Mutating a nanobody against a Bacteroidota nucleotidyltransferase

The target was a nucleotidyltransferase family protein from Bacteroidota, possibly a single domain of it. Its site combined largely hydrophobic helical surfaces, strands bearing acidic residues, and neighbouring loops. All structures and binding outcomes here were predicted computationally, and none was measured in an experiment.

Target sequence: MIPQQAAIQHYFGSQPVQKAYLFGSQARGEATTDSDIDILVELEPMVSLFDFVRMKLQLEDLLHLSVDLVSANGLSPHVKPYIDQDKMLIYEKTAN

Starting nanobody, the first template: QVQLQESGGGLVQPGGSLRLSCAASGSVSGIQTMGWYRQPPGKQREWVATIFRHGITLYADSVKGRFAISRDNAKNTVYLQMNDLKPEDTAVYYCNAELVDFESWGQGTQVTVSS

Here is the predicted structure of the unmutated complex.
Amino acid sequence: MIPQQAAIQHYFGSQPVQKAYLFGSQARGEATTDSDIDILVELEPMVSLFDFVRMKLQLEDLLHLSVDLVSANGLSPHVKPYIDQDKMLIYEKTAN
Amino acid sequence: QVQLQESGGGLVQPGGSLRLSCAASGSVSGIQTMGWYRQPPGKQREWVATIFRHGITLYADSVKGRFAISRDNAKNTVYLQMNDLKPEDTAVYYCNAELVDFESWGQGTQVTVSS
């Protein structure tokens, strides 16, 4: 659980993101206050590379931390098991 | 939109070392991971190692403990340090970059381990 989770959820609510997960040190509870934040996103269709990079930069500005934003669509089968084994859901878009 | 250029391959004796480099150019801010694959003679391309932008590394079991992947973010360059090389490490080594919706590959660099 990270201290800025509500801010992250609010941000993703305005973005073309279906789901978001923490992974890496934050998801394992091994993070320090200076640790980067690793976020896996499941994107809506047709999200451009420019939109993806903008989301990364806006998250970094919001959180004042370096963000490693990763798209589920871009994962190789060799990397996916690493993320899947300890990922933690932090946002899911609802009809509400 | 991302170009990858490998270097550092060559011929080396068993037990020797080589360091491969891969420089990325173009739309590099969209890269999620970089890594190395290899294709041994007559075999399918196989995964070797991956590094995330912020330094998390993963290795195939066959190279763990002998190979080390690292990156220099200022130069957009990834390195593969290969130690204790064996004849079965002989392959064309390919640099790979994964982005949001596609991946990019280098042209490959030949590594030959032979007495």

Numbering runs sequentially along each chain and follows no antibody scheme. In the starting binder, Q32 of CDR1 lay against target V70 and S71, hydrogen bonding to the S71 backbone. In CDR2, T50, F52 and L58 gathered around target V79, while H54 met target D36 and D68. In CDR3, E98 bonded to the backbone of target S76, and V100 rested against target L49, F52 and S71. Framework residues Y37 and W47 touched target H78.

The variant Q32F+L99N was predicted to bind more weakly than the template. It could not be placed reliably, so its contacts were unknown. Binder L99 had only grazed target G74, whereas phenylalanine could not reproduce the side-chain hydrogen bond of Q32, one possible cause.

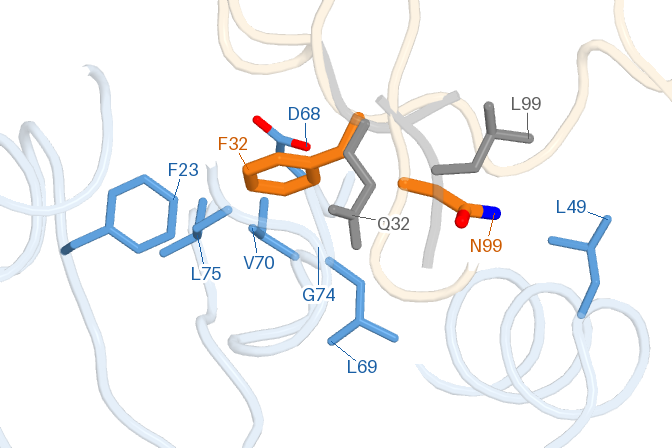
Q32F+L99N laid onto the template's pose near target V70 and G74, with old side chains gray, new ones orange and target residues blue. Throughout, dashed lines are the polar contacts of just the one model drawn; the discussion ignores those that don't recur across predictions.

S29R+T50A also gave weaker predicted binding and no dependable pose. Alanine may have weakened the contact of binder T50 with target V79, and arginine brought a charge to a CDR1 position that had brushed the hydrophobic target V53.

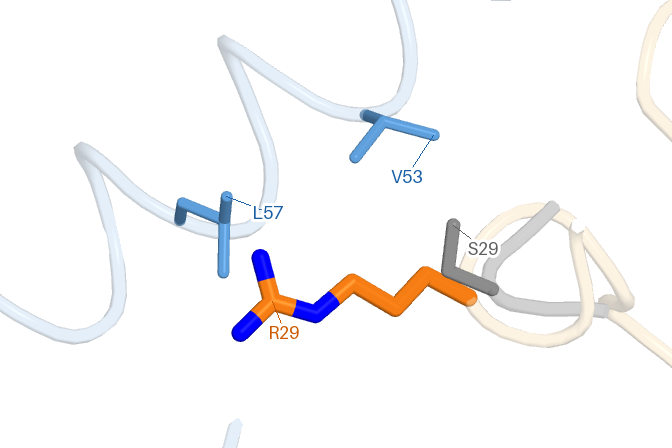
S29R beside target V53 and L57.

T50Y+I56A was predicted to bind more weakly, again with an uncertain pose. Tyrosine may have been too large for the place of T50 against target V79, while alanine shortened a CDR2 side chain that had skimmed target D38 and Y82.

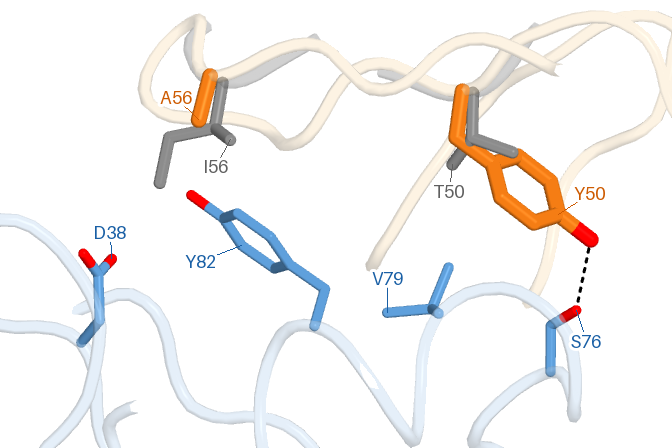
T50Y+I56A near target D38, V79 and Y82.

S29L+R53V was predicted to bind more tightly and became the template. Leucine turned a glancing contact with target V53 into packing. In CDR2, valine removed a positive charge near target K56 and still grazed target D68. Binder Q32 and L99 gained contacts with target F52 and L49, respectively, although binder E98 lost its hydrogen bond. Better hydrophobic burial, less repulsion, or both could explain the gain.

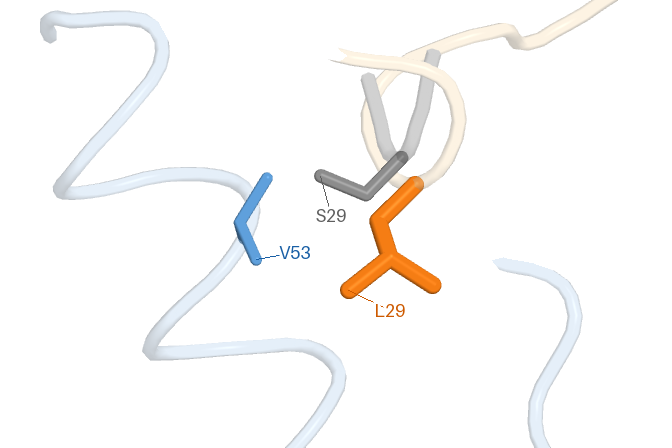
S29L beside target V53.

With V100P, predicted binding became much tighter, and the mutation was carried forward. Proline touched target L49, F52 and S71, just as valine had. Elsewhere, the backbone of binder V53 gained a hydrogen bond to target D68, the binder H54 side chain lost one to it, and binder F52 left target Y82. These exchanges did not readily explain so large a gain. Proline restricts the backbone and may have held CDR3 in a suitable shape.

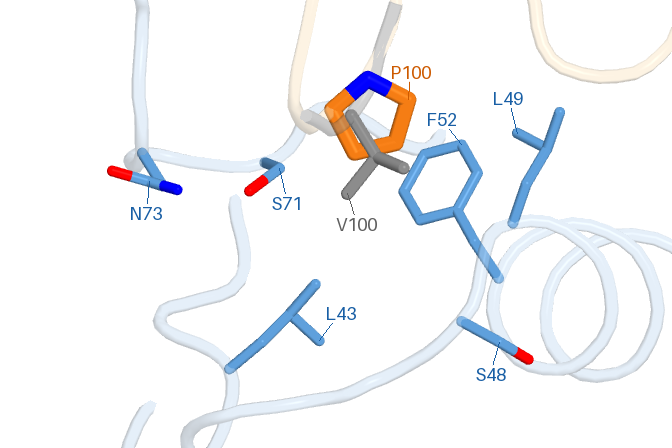
V100P among target L49, F52 and S71.

V53R+P100L was predicted to bind more weakly. Arginine returned a positive charge close to target K56, and binder positions 53 and 54 lost their backbone bonds to target D68, though H54 found new partners in target D38 and S66. Leucine reached target L43 and V47 but left S71. Repulsion or a looser CDR3 may have outweighed the added contacts.

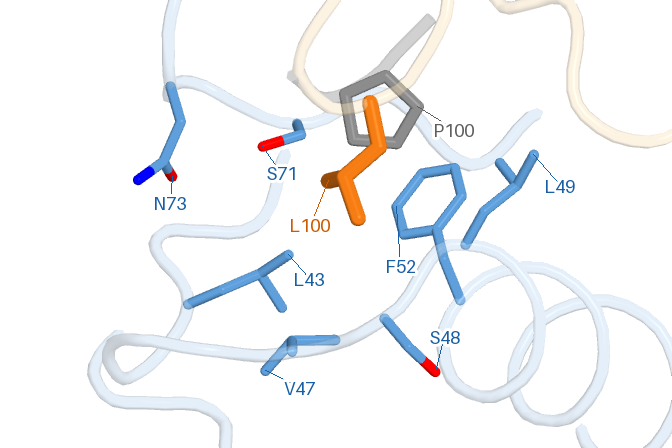
P100L near target L43, V47, L49 and F52.

H54N alone was predicted to bind much more weakly. Histidine had spread across target D36, S66, V67 and D68. Asparagine bonded to target D38 but kept only D68 of those four, and both backbone bonds to D68 disappeared. In this template, the new bond apparently could not repay those losses.

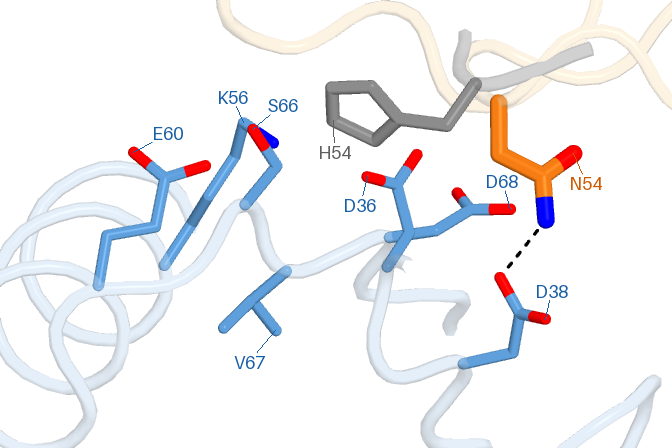
H54N near target D36, D38, S66 and D68.

For T33N, too, the prediction was much weaker binding. This CDR1 threonine had made no steady contact, and asparagine merely grazed target L75, so the contacts did not explain the result.

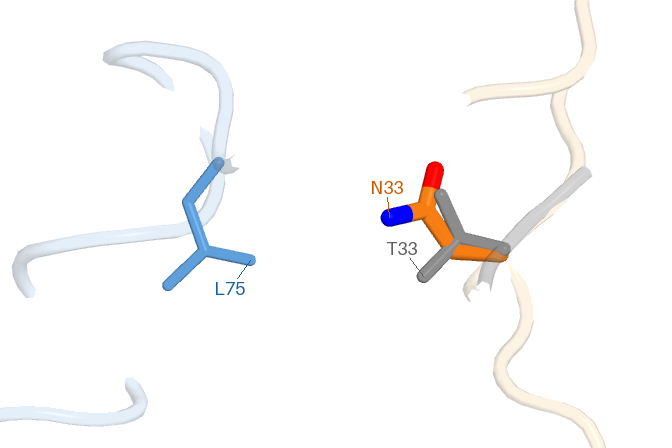
T33N beside target L75.

The G30M variant was predicted to bind more weakly. Glycine in CDR1 had sat lightly against target L49, F52 and V53. Methionine packed against target L49 and V53, but binder L99 lost its own contact with L49. A side chain here may have crowded its neighbours or disturbed a loop shape that suited glycine.

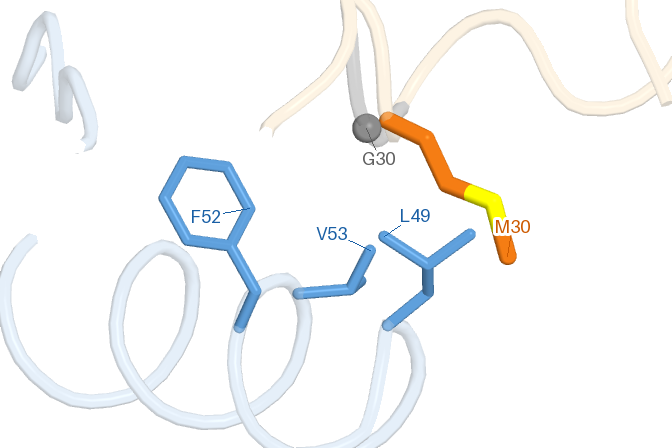
G30M facing target L49, F52 and V53.

G30D+P100I weakened predicted binding greatly. Aspartate put a charge against the hydrophobic target L49, which probably carried a cost in shedding water. Isoleucine kept proline's contacts and added target L43, but lacked its rigid ring. Binder L29 and Y37 also lost their packing, and binder V53 its backbone bond.

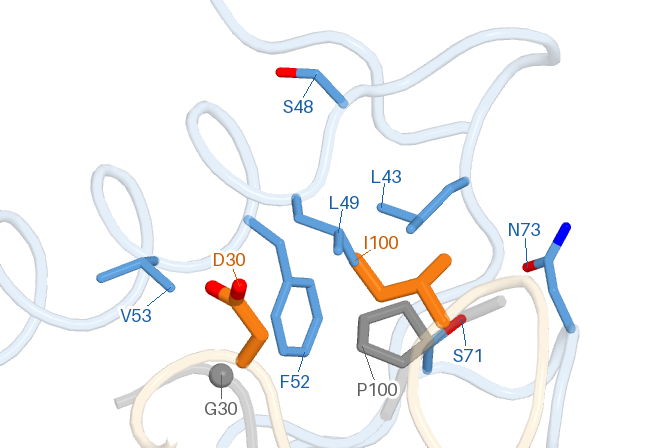
G30D+P100I near target L43, L49, F52 and S71.

T33N+F52I+H54N was predicted to bind more tightly, and all three mutations entered the template. N33 now reached target V79. I52 kept V79 and exchanged target F23, V70 and I83 for Y82, while N54 bonded to target D38 and lay against D68. Binder E98 regained its bond to target S76 and met L75, although binder Y37 and T50 lost packing and binder V53 its backbone bond. Two of these mutations had each been very harmful alone. The smaller residue at 52 may have let the loops settle differently, but no variant isolated it, so the gain belonged to the combination.

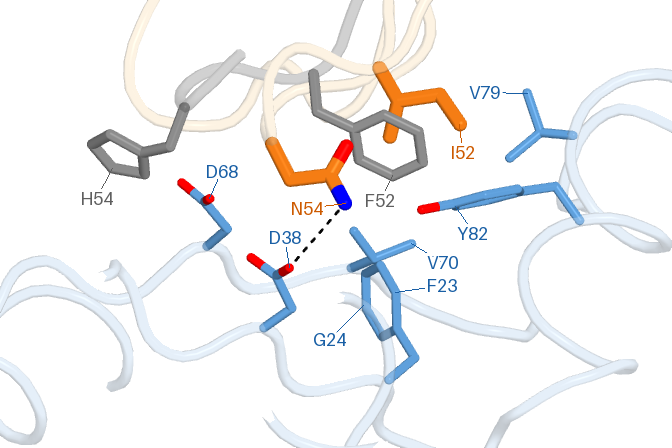
F52I and H54N near target D38, D68, V79 and Y82.

S27P left predicted binding about the same, and the template kept serine. Proline firmed up a marginal CDR1 contact with target L49, to no evident benefit.

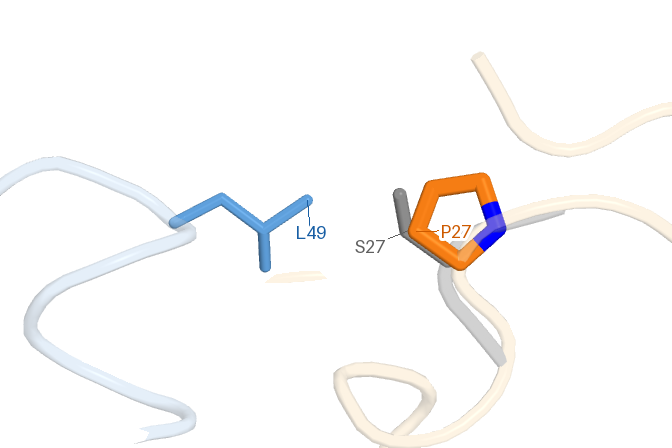
S27P beside target L49.

G30D+N54S was predicted to bind much more weakly. Aspartate again pressed on target L49, while the shorter serine lost the hydrogen bond to target D38. Binder N33, I52 and E98 also gave up packing contacts. Either mutation could have been responsible.

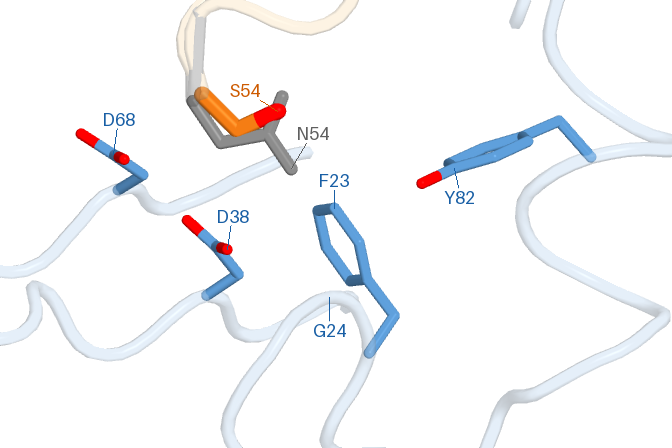
N54S near target F23, D38 and D68.

Much weaker binding was also predicted for N54K. Lysine lay against target D36 and D68 and bonded to D68 through its backbone, but the bond to target D38 was gone, and binder N33 left target V79. A positive charge would seem to suit this acidic patch, yet the placement of a short polar group apparently mattered more.

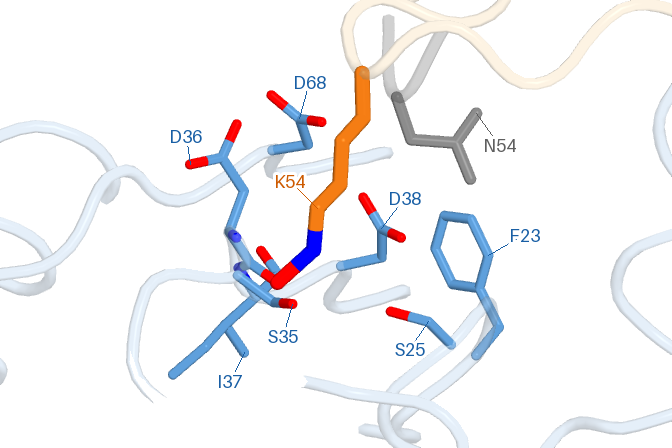
N54K among target D36, D38 and D68.

Q32S+N54Y was predicted to bind much more weakly and yielded no trustworthy pose. It replaced two amides that had bonded to target S71 and D38, a plausible cause that could not be checked against new contacts.

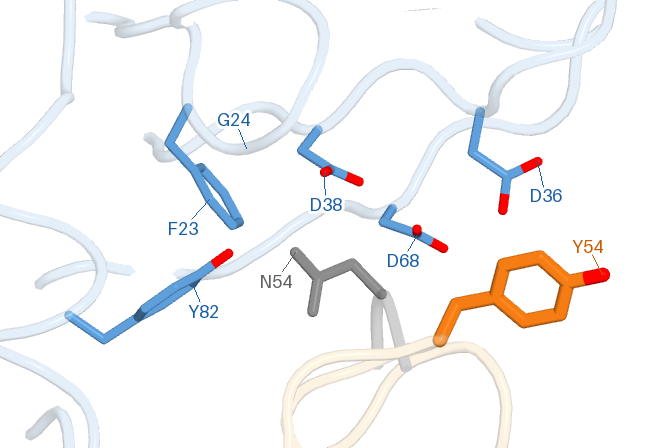
N54Y laid onto the template's pose near target D36, D38 and D68.

With L29S+P100L, predicted binding was far weaker. Serine still touched target V53, though it offered less hydrophobic surface. Leucine at 100 kept target F52 and traded S71 for L49, and binder E98 slipped off target L75. The result fitted a role for proline in shaping CDR3, without separating that from the loss of L29.

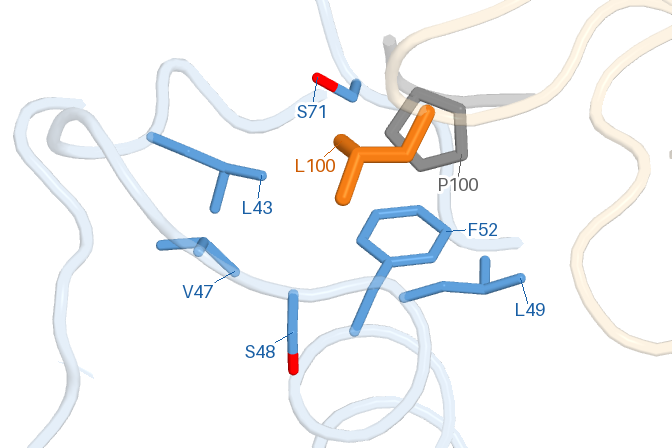
P100L near target L49, F52 and S71.

L29I+Q32Y+E98L was predicted to bind much more weakly. Isoleucine preserved the contact with target V53. Tyrosine covered target F52, V70 and S71 but lost the hydrogen bond to S71, while leucine lost the bond to target S76 and only skimmed G74. Added bulk seemed a poor substitute for bonds to the target's backbone.

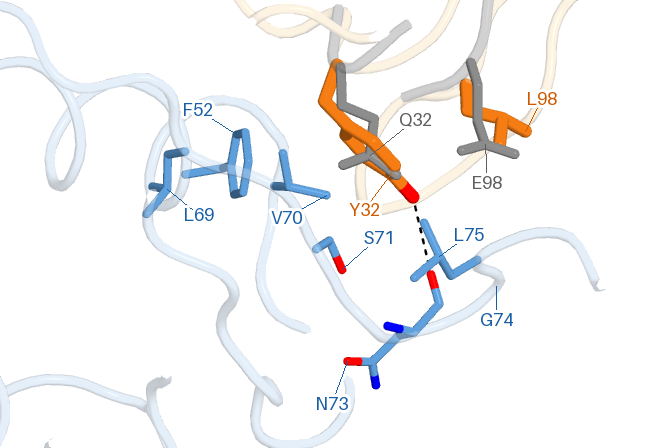
Q32Y and E98L near target V70, S71, G74 and L75.

The S27N+E98S variant was predicted to bind more weakly. Asparagine settled against target L49, but serine lost glutamate's packing on target L75 and S76 along with its hydrogen bond, and binder N33 left target V79. Serine was probably too short to reach across that gap.

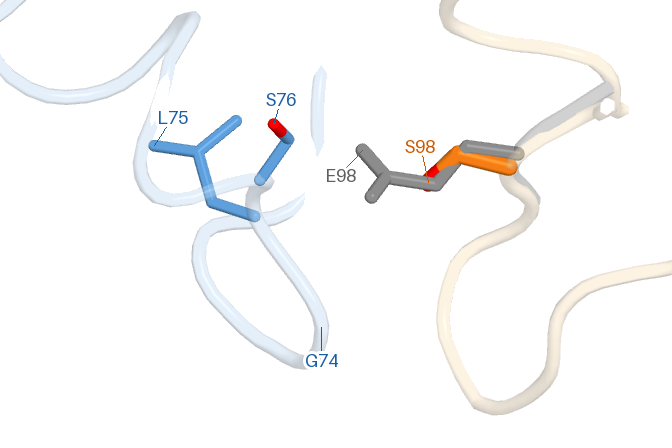
E98S near target G74, L75 and S76.

The best design was therefore S29L+T33N+F52I+R53V+H54N+V100P. It was predicted to bind much more tightly than the starting nanobody, with a confidently modelled interface.

Final sequence: QVQLQESGGGLVQPGGSLRLSCAASGSVLGIQNMGWYRQPPGKQREWVATIIVNGITLYADSVKGRFAISRDNAKNTVYLQMNDLKPEDTAVYYCNAELPDFESWGQGTQVTVSS

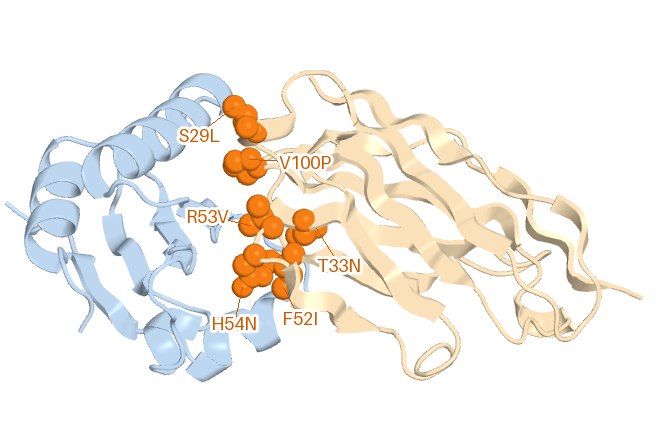
The final complex, with the target pale blue, the binder pale orange and the mutated side chains as orange spheres.

Against this target, the predictions favored moderately sized hydrophobic residues on the helices. Binder L29, L99 and P100 covered target V53, L49 and F52, respectively, with proline the best-supported single choice. Binder I52, I56 and L58, joined by N33, covered the patch formed by target V79 and Y82, and binder W47 met target H78. Polar contacts called for side chains of suitable reach: binder Q32 and E98 for the backbone of target S71 and S76, and binder N54 for target D38. The asparagines at 33 and 54 were favored only when introduced together with I52.

The predictions disfavored replacing binder G30 or putting lysine at 54. Less directly, since these came with other mutations, they argued against arginine at binder position 53 near target K56, against replacing binder T50 or P100, and against giving up the hydrogen bonds of binder Q32 and E98.